Nanobody design against a 2Fe-2S domain protein

The target is a 2Fe-2S iron-sulfur cluster binding domain-containing protein from Pseudomonadota.

Target sequence: MPKVTYIEANGDEHVVVAPDGANAMETALENGVPGIDGFCGGQASCATCHVYVDEPWLGVTGKADPAIELALLEPLGATQENSRLACQIKLTRELHGLVLRMPEKQG

Starting nanobody, numbered sequentially along the chain: DVQLVESGGGVVQPGGSLRLSCVASGYTSDFSWMGWYRQAPGKEREKVAHILESGYTDYADSAKGRFTISRDESKNTVYLQMNSLRPEDTAAYYCRAGEIGRSTSYWGQGTLVTVSS

The two are predicted to dock like this:
């Protein structure tokens, strides 16, 4: 069961243990992690689960899909090279120790 | 306190090989990842390679096919085998690691690699 650290923009850390293959957005919501809204229920139709994937993990998570994720995120002006929608991140065993950082606000 | 100590740097001719080592001490939990970065004079520090706790490896484009990251069975030592070295590989090479359940990472002091004709 991978352990994931969610970090708020103010630096507050939330360490969560997730079932293998769990959705990173749903995992945050189920554990009461502030800073992720998830209004679209994980269907990648809104930009309310924006996270920044720490560098060591980008090879496993992959980068944001241009048509699905970046199209929703880029208009909000907070997108970086490591931006993803948390609902598109599957928490597999390879991601044990993953660090996700949240923006100051969700869009 | 976690400490990372690099060794194995030196001067080598183009086409040569070097093996860098980094030994960790003072850690209280397993590392989620370990890796190598480098900084050439006048350039920004850049990723060379990472190895995750799972054994997954990732390389910068400049390193693929020439460099191999690995770690020992105890998982407190990470290596970088550098083959077919070029003058543009000249840099200070830094070990970096992160512990499971922590957001911070640790850096070594660096070891200098010089590739000169």
């Amino acid at each position: 069961m991978p352990k994931v650290t969610y970090i708020e923009a103010n630096g507050d850390e939330h360490v969560v243990v997730a079932p293998d293959g769990a959705n990173a957005m749903e995992t945050a919501l189920e554990n009461g992690v502030p800073g992720i809204d998830g209004f679209c229920g994980g269907q990648a139709s809104c930009a309310t689960c924006h996270v920044y994937v720490d560098e060591p993990w980008l090879g496993v998570t992959g980068k944001a899909d241009p048509a699905i994720e970046l199209a929703l995120l880029e208009p909000l002006g907070a997108t970086q090279e490591n931006s993803r929608l948390a609902c598109q991140i599957k928490l597999t065993r390879e991601l044990h120790g993953l660090v996700l950082r949240m923006p100051e606000k969700q869009g | 306190d976690v400490q990372l100590v690099e060794s194995g740097g030196g001067v080598v001719q183009p086409g040569g090989s070097l093996r860098l080592s980094c030994v960790a001490s003072g850690y209280t939990s397993d590392f989620s990842w370990m890796g190598w970065y480098r900084q050439a004079p006048g350039k920004e520090r850049e990723k060379v390679a990472h190895i995750l706790e799972s054994g997954y490896t990732d390389y910068a484009d400049s390193a693929k096919g020439r460099f191999t990251i690995s770690r020992d069975e105890s998982k407190n030592t990470v290596y970088l085998q550098m083959n077919s070295l070029r003058p543009e590989d000249t840099a200070a090479y830094y070990c970096r690691a992160g512990e499971i359940g922590r957001s911070t990472s640790y850096w070594g002091q660096g070891t200098l690699v010089t590739v000169s004709s």

All structures and effects on binding described here are computed predictions, untested in the laboratory.

1. Isoleucine in place of Glu53 in the binder's CDR2 and glutamate in place of Gly101 in CDR3 are predicted to weaken binding. Glu101 gains a salt bridge to target Lys3, which glycine only grazes. Ile53 packs against target His96 but gives up the salt bridge to target Arg93. The new charge pair is not enough to make the exchange pay, and the starting design stays.

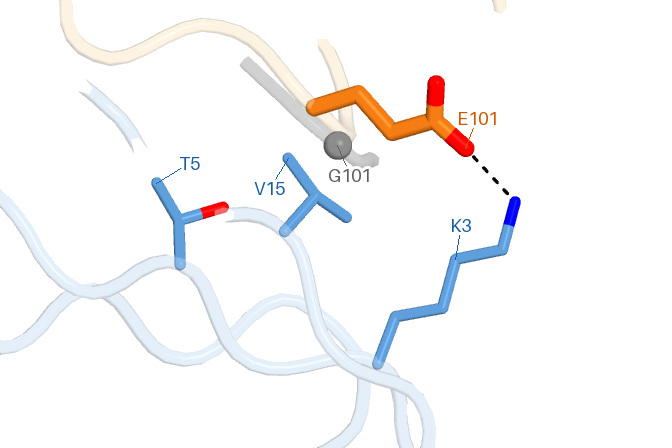
Glutamate in place of Gly101 near target Lys3, Thr5 and Val15, with the old residue gray, the new one orange and the target's residues blue. The close-ups each come from a single predicted structure, whose polar contacts are dashed; the text follows the consensus of the predictions, so the two can differ.

2. With glutamine in place of Leu52 in CDR2 and threonine in place of Ser103 in CDR3, the nanobody is predicted to bind far worse. Leu52 rests on target Trp57, while Ser103 fits against target Ile7 and hydrogen-bonds to target Glu13 and Arg101. The variant has no reliable pose. A polar amide may suit the tryptophan poorly, or threonine's extra methyl may crowd CDR3.

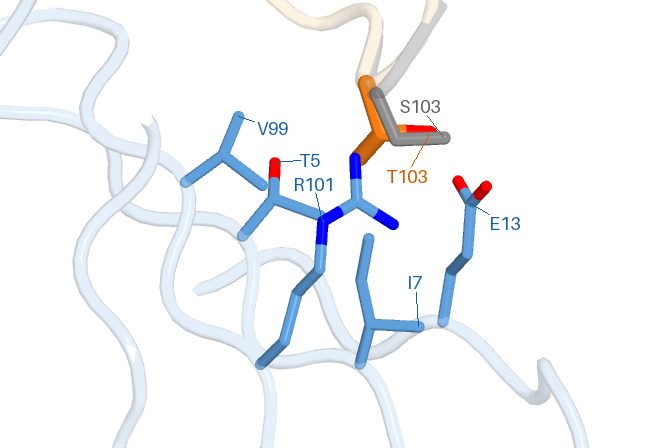
Threonine in place of Ser103, overlaid on the earlier pose near target Ile7, Glu13 and Arg101.

3. Methionine in place of Trp33 in CDR1, with phenylalanine in place of His50, tryptophan in place of Glu53 and threonine in place of Asp58 in CDR2, is predicted to be severely damaging. Binder Trp33 and His50 together cover target Glu55, Pro56 and Trp57. Replacing both may spoil the fit around this helical stretch, although the variant's own contacts are uncertain.

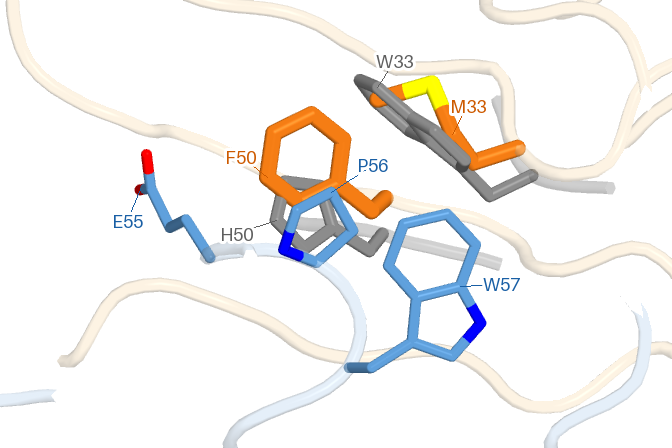
Methionine in place of Trp33 and phenylalanine in place of His50, beside target Glu55, Pro56 and Trp57.

4. Methionine in place of Leu52, asparagine in place of both Ser54 and Ile100, and glycine in place of Arg102 are expected to make a weaker binder. Met52 keeps target Trp57 and reaches Val60, and the Gly102 backbone hydrogen-bonds to target Thr5. However, position 54 loosens from target Glu94, and position 100 from target Lys3 and His96. Packing by binder Ser32 and His50 also thins, and the Glu53 salt bridge goes. These losses appear to outweigh the gains.

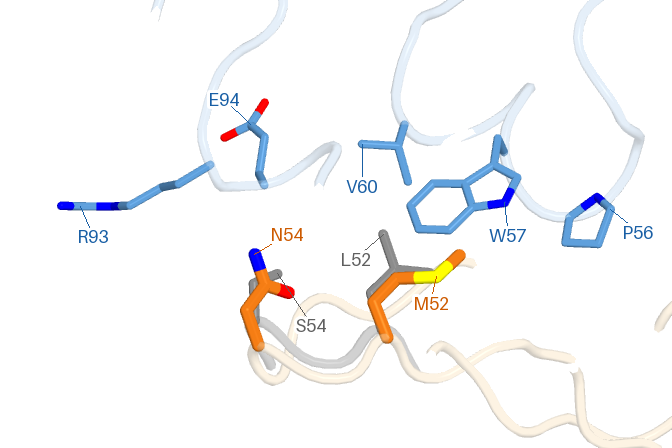
Methionine in place of Leu52 and asparagine in place of Ser54, near target Trp57, Val60 and Glu94.

5. Alanine in place of Ser32 in CDR1 and asparagine in place of Tyr56 in CDR2 are predicted to strengthen binding. Ala32 keeps serine's contacts with target Trp57 and Gly97, where a methyl may suit better than a hydroxyl. Asn56 loses tyrosine's hydrogen bond to target Gly59 and only brushes Val60.

Elsewhere, framework Lys47 gains a salt bridge to target Glu55, and binder His50 trades packing on that glutamate for a hydrogen bond to the backbone of target Pro56. This rearrangement may explain the gain, even though binder Glu53 loses its salt bridge. Both edits enter the best design so far.

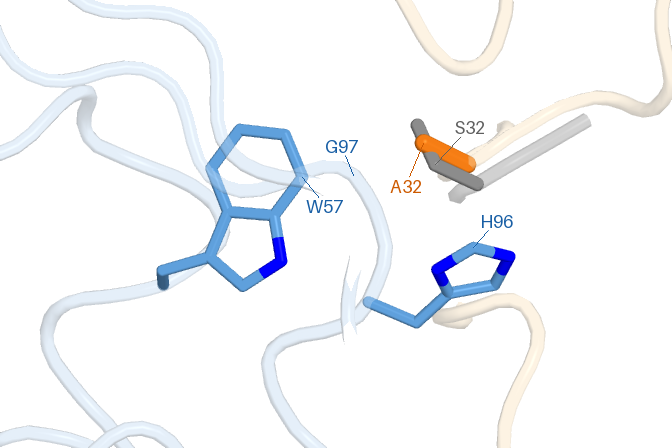
Alanine in place of Ser32, beside target Trp57, His96 and Gly97.

6. Lysine in place of His50, threonine in place of Glu53, valine in place of Asn56 and isoleucine in place of Gly101 are predicted to weaken binding sharply. Of the replaced residues, only His50 makes firm contact, with target Pro56. That makes the long, flexible lysine a plausible cause, but no dependable pose is available to support the idea.

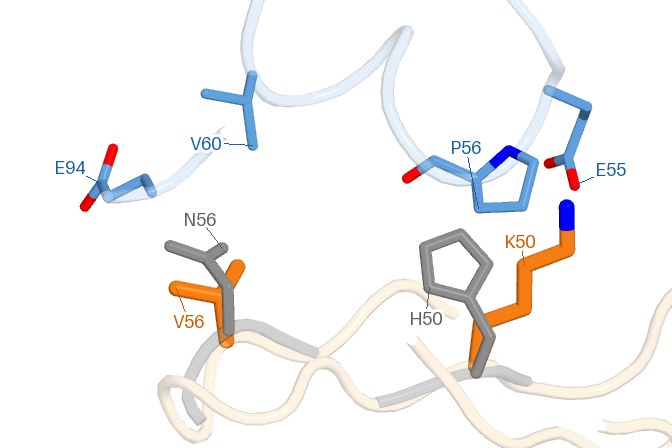
Lysine in place of His50 and valine in place of Asn56, overlaid on the earlier pose near target Glu55, Pro56 and Val60.

7. A variant with tyrosine in place of Leu52, valine in place of Ser54, leucine in place of Asp58 and serine in place of Gly101 is predicted to bind much worse. Removing Asp58 should ease repulsion from target Glu55, yet the binder cannot be placed reliably. Larger side chains may not fit where Leu52 meets target Pro56 and Trp57, or where Ser54 meets target Glu94.

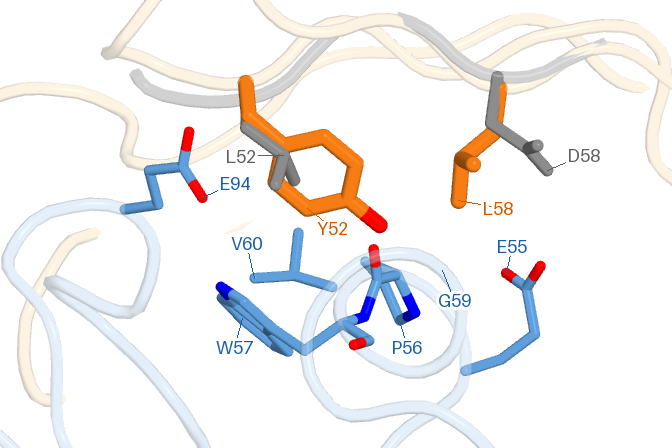
Tyrosine in place of Leu52 and leucine in place of Asp58, overlaid on the earlier pose near target Glu55, Pro56 and Trp57.

8. Arginine in place of His50 and leucine in place of Ile100 are predicted to be highly damaging. The new contacts are uncertain. Despite the nearby negative charge of target Glu55, arginine may be too long to reproduce histidine's hydrogen bond to target Pro56. Leucine branches differently from isoleucine and may fit less well against target Lys3, His96 and Gly97.

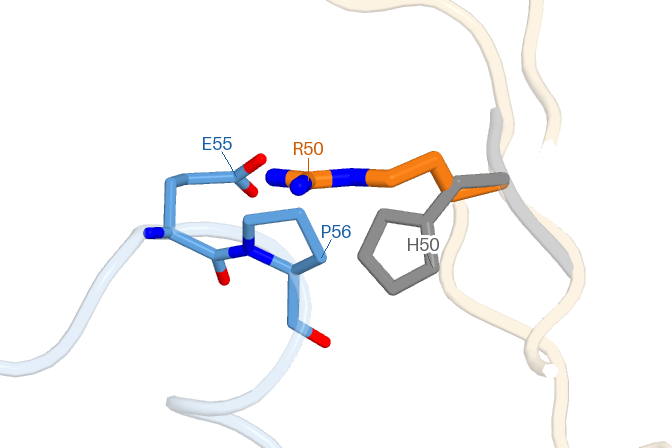
Arginine in place of His50, overlaid on the earlier pose beside target Glu55 and Pro56.

9. With serine in place of Trp33 and phenylalanine in place of Gly101, the design is expected to be a far weaker binder. No clear pose emerges. Serine cannot supply the broad surface that tryptophan lays on target Pro56 and Trp57, and phenylalanine may lack room where glycine skims target Lys3, Thr5 and Val15.

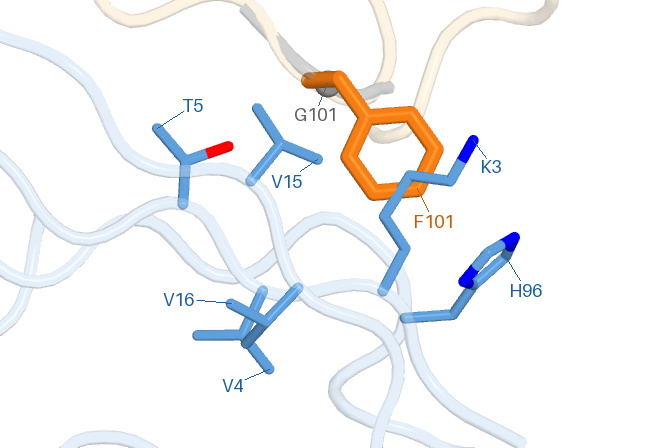
Phenylalanine in place of Gly101, overlaid on the earlier pose near target Lys3, Thr5 and Val15.

10. Arginine in place of Asn56 and alanine in place of Gly98 in CDR3 are predicted to weaken binding greatly. Contacts do not explain this: Asn56 hardly reaches target Val60, Gly98 has no steady partner, and the variant's placement is unresolved. Glycine may allow a loop shape that alanine disfavors.

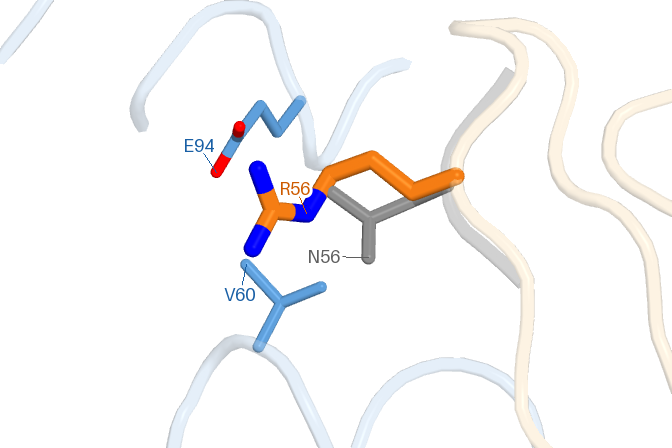
Arginine in place of Asn56, overlaid on the earlier pose near target Val60 and Glu94.

11. Serine in place of Ala32, tyrosine in place of Asn56, leucine in place of Gly98 and glycine in place of Ser103 give a design predicted to bind far worse. The first two edits undo trial 5 without restoring Ser32's contact with target Trp57 or Tyr56's hydrogen bond. Leu98 merely grazes target Asp54 and Val99, while Gly103 makes backbone hydrogen bonds to target Glu13 and Arg101. The reversions or a distorted CDR3 could account for the loss.

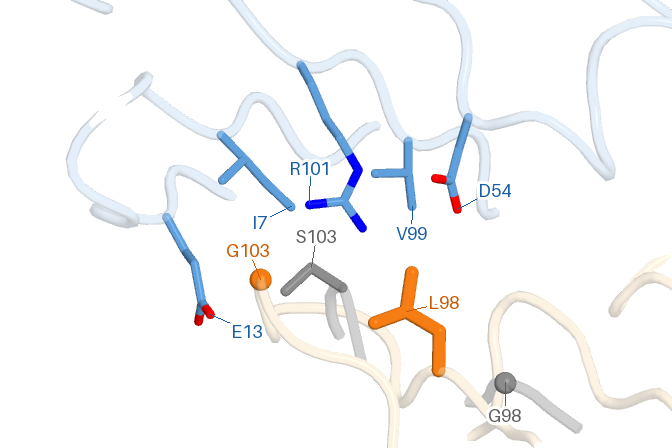
Glycine in place of Ser103 and leucine in place of Gly98, near target Glu13, Asp54, Val99 and Arg101.

12. Alanine in place of Ser54 and arginine in place of Asn56 are predicted to be very damaging. Alanine removes a hydroxyl beside target Glu94, arginine adds bulk and charge near target Val60, and the resulting complex is poorly defined. Arg56 also appears in trial 10, which casts suspicion on it, although neither trial tests it alone.

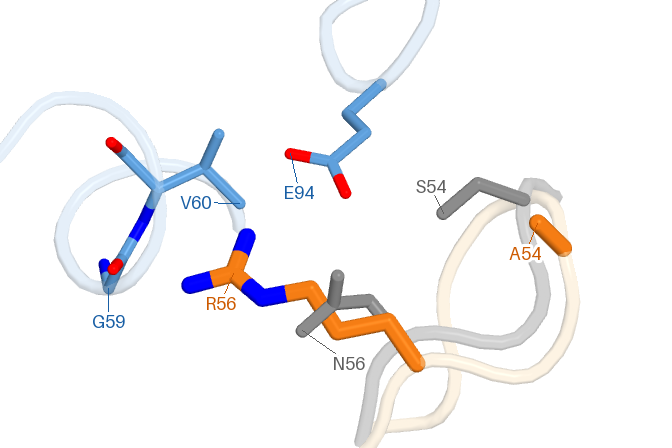
Arginine in place of Asn56 and alanine in place of Ser54, overlaid on the earlier pose near target Gly59, Val60 and Glu94.

13. Aspartate in place of Ile100 and isoleucine in place of Ser103 are expected to make a much weaker binder. The variant lacks a trustworthy pose. Aspartate puts a charge where a hydrophobic side chain lies against target Lys3, His96 and Gly97. Isoleucine replaces a small hydrogen-bonding residue with a branched one beside target Glu13. Either could unseat CDR3.

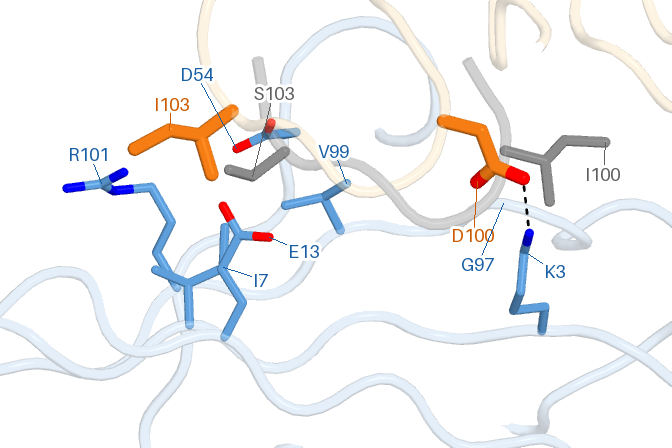
Isoleucine in place of Ser103 and aspartate in place of Ile100, near target Lys3, Glu13, Gly97 and Arg101.

14. Valine in place of Ile100 and glycine in place of Ser103 are predicted to be advantageous. Valine, beta-branched like isoleucine, keeps the packing on target Lys3, His96 and Gly97. Gly103 gives up contact with target Ile7 but makes backbone hydrogen bonds to target Glu13 and Arg101. Smaller residues may let CDR3 settle against the target's strands. Both edits are carried forward, and the result suggests that Gly103 is not the main problem in trial 11.

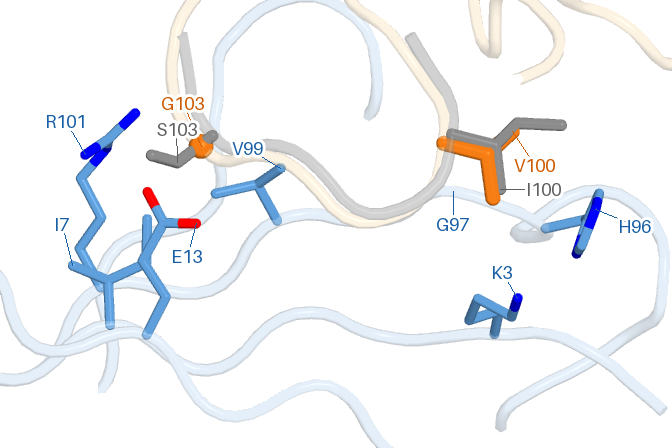
Glycine in place of Ser103 and valine in place of Ile100, near target Lys3, Glu13, His96 and Arg101.

15. Proline in place of Leu52 and asparagine in place of Ser54 are predicted to weaken binding severely relative to the best design so far. Leu52 lies against target Pro56 and Trp57, and Ser54 against target Glu94; their replacements cannot be positioned with confidence. Proline has less reach than leucine and constrains the backbone, so it may deform CDR2.

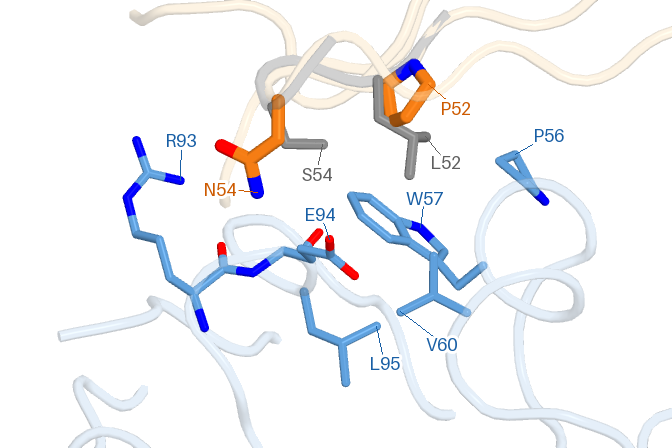
Proline in place of Leu52 and asparagine in place of Ser54, near target Pro56, Trp57 and Glu94.

16. With leucine in place of Phe31, asparagine in place of His50, leucine in place of Glu53 and serine in place of Thr104, the nanobody is predicted to bind better. Asn50 preserves histidine's packing and hydrogen bond at target Pro56 with a smaller side chain. Leu31 in CDR1 makes no steady contact, and Leu53 and Ser104 only skim target His96 and Glu13, respectively, as their predecessors do.

Binder Asn56 now packs against target Val60, and binder Asp58 no longer sits close to the like charge of target Glu55, although Leu52 loses contact with target Pro56. A small shift of CDR2 may be responsible, but no single edit can be credited. All four are kept.

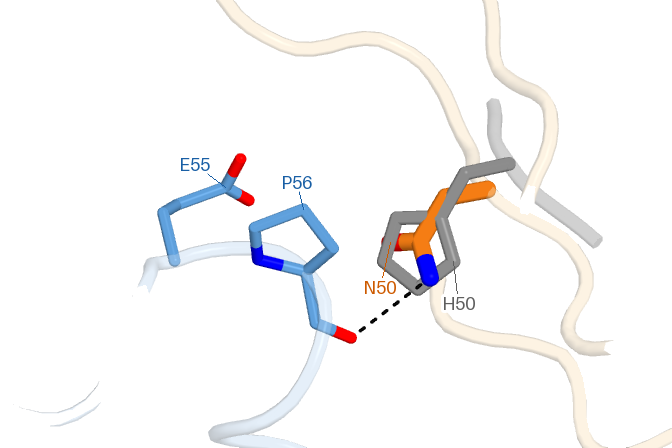
Asparagine in place of His50, beside target Glu55 and Pro56.

17. Tryptophan in place of Ala32 and asparagine in place of Ser54 are predicted to be strongly damaging. The binding geometry becomes uncertain. Alanine tucks against target Trp57 and Gly97, probably leaving too little space for an indole ring. Asn54, which sits only loosely by target Glu94 in trial 4, may contribute as well.

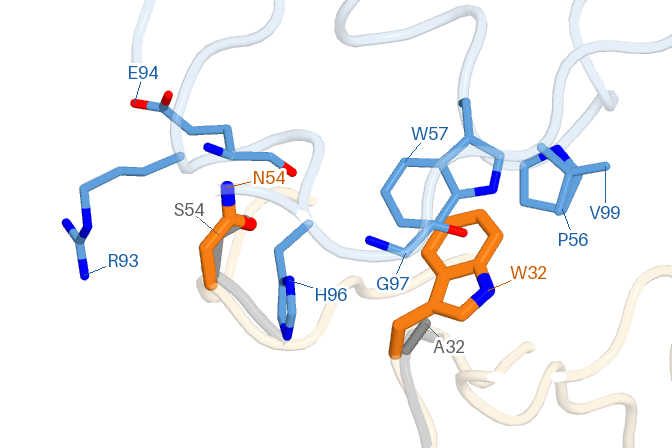
Tryptophan in place of Ala32 and asparagine in place of Ser54, overlaid on the earlier pose near target Trp57, Glu94 and Gly97.

18. Isoleucine in place of Asn50 and threonine in place of Val100 are expected to give a far weaker binder. Ile50 still touches target Pro56, but its side chain cannot hydrogen-bond to the backbone there. Thr100, similar to valine in shape but polar, keeps target Gly97 and loses Lys3 and His96. Framework Lys47 also loses its packing and salt bridge with target Glu55. Polarity appears mismatched at both edited sites, and neither edit is kept.

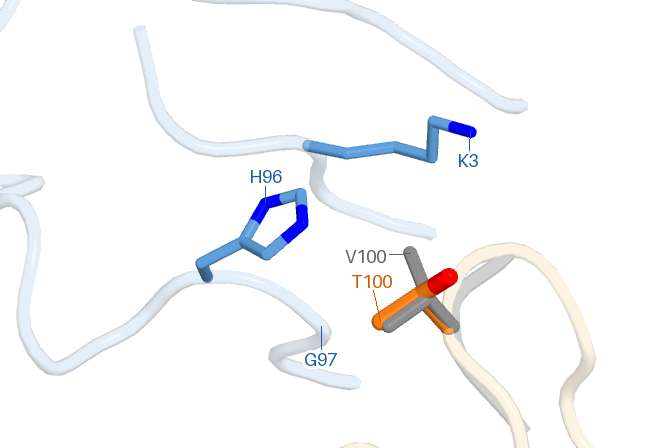
Threonine in place of Val100, beside target Lys3, His96 and Gly97.

The best design overall comes from trial 16 and is predicted to bind far better than the starting nanobody, with a confidently modelled interface. It carries Ala32 and Asn56 from trial 5, Val100 and Gly103 from trial 14, and Leu31, Asn50, Leu53 and Ser104 from trial 16.

Final sequence: DVQLVESGGGVVQPGGSLRLSCVASGYTSDLAWMGWYRQAPGKEREKVANILLSGNTDYADSAKGRFTISRDESKNTVYLQMNSLRPEDTAAYYCRAGEVGRGSSYWGQGTLVTVSS

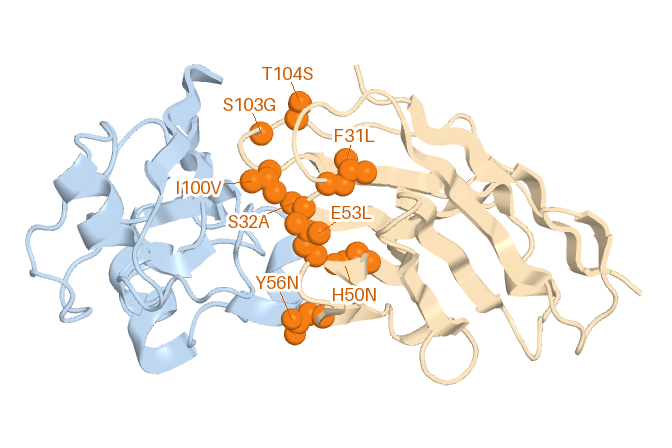
The final complex, with the target pale blue, the binder pale orange and side chains that differ from the start as orange spheres.

The predictions favor a binder that surrounds the target's Glu55, Pro56 and Trp57. Framework Lys47 and CDR3 Arg96 pair with the glutamate's charge, and framework Tyr37 hydrogen-bonds to it. Binder Trp33, Leu52 and a small Ala32 provide hydrophobic packing around the proline and tryptophan, while position 50 suits a compact hydrogen-bond donor, asparagine or histidine. Nearby, the favored residues are serine at 54 against target Glu94 and asparagine at 56 against target Val60. In CDR3, the predictions favor valine or isoleucine at 100 and glycine, or at most serine, at 103, where the backbone bonds to the target.

Designs are predicted to bind worse when they replace Trp33, Leu52, Ser54, Gly98 or Gly101, or add bulk at 32 or 103. The same holds for hydrophobic or long basic residues at 50, arginine at 56, and leucine or a polar residue at 100. Because every trial combines edits, these preferences are inferences from the combinations tried.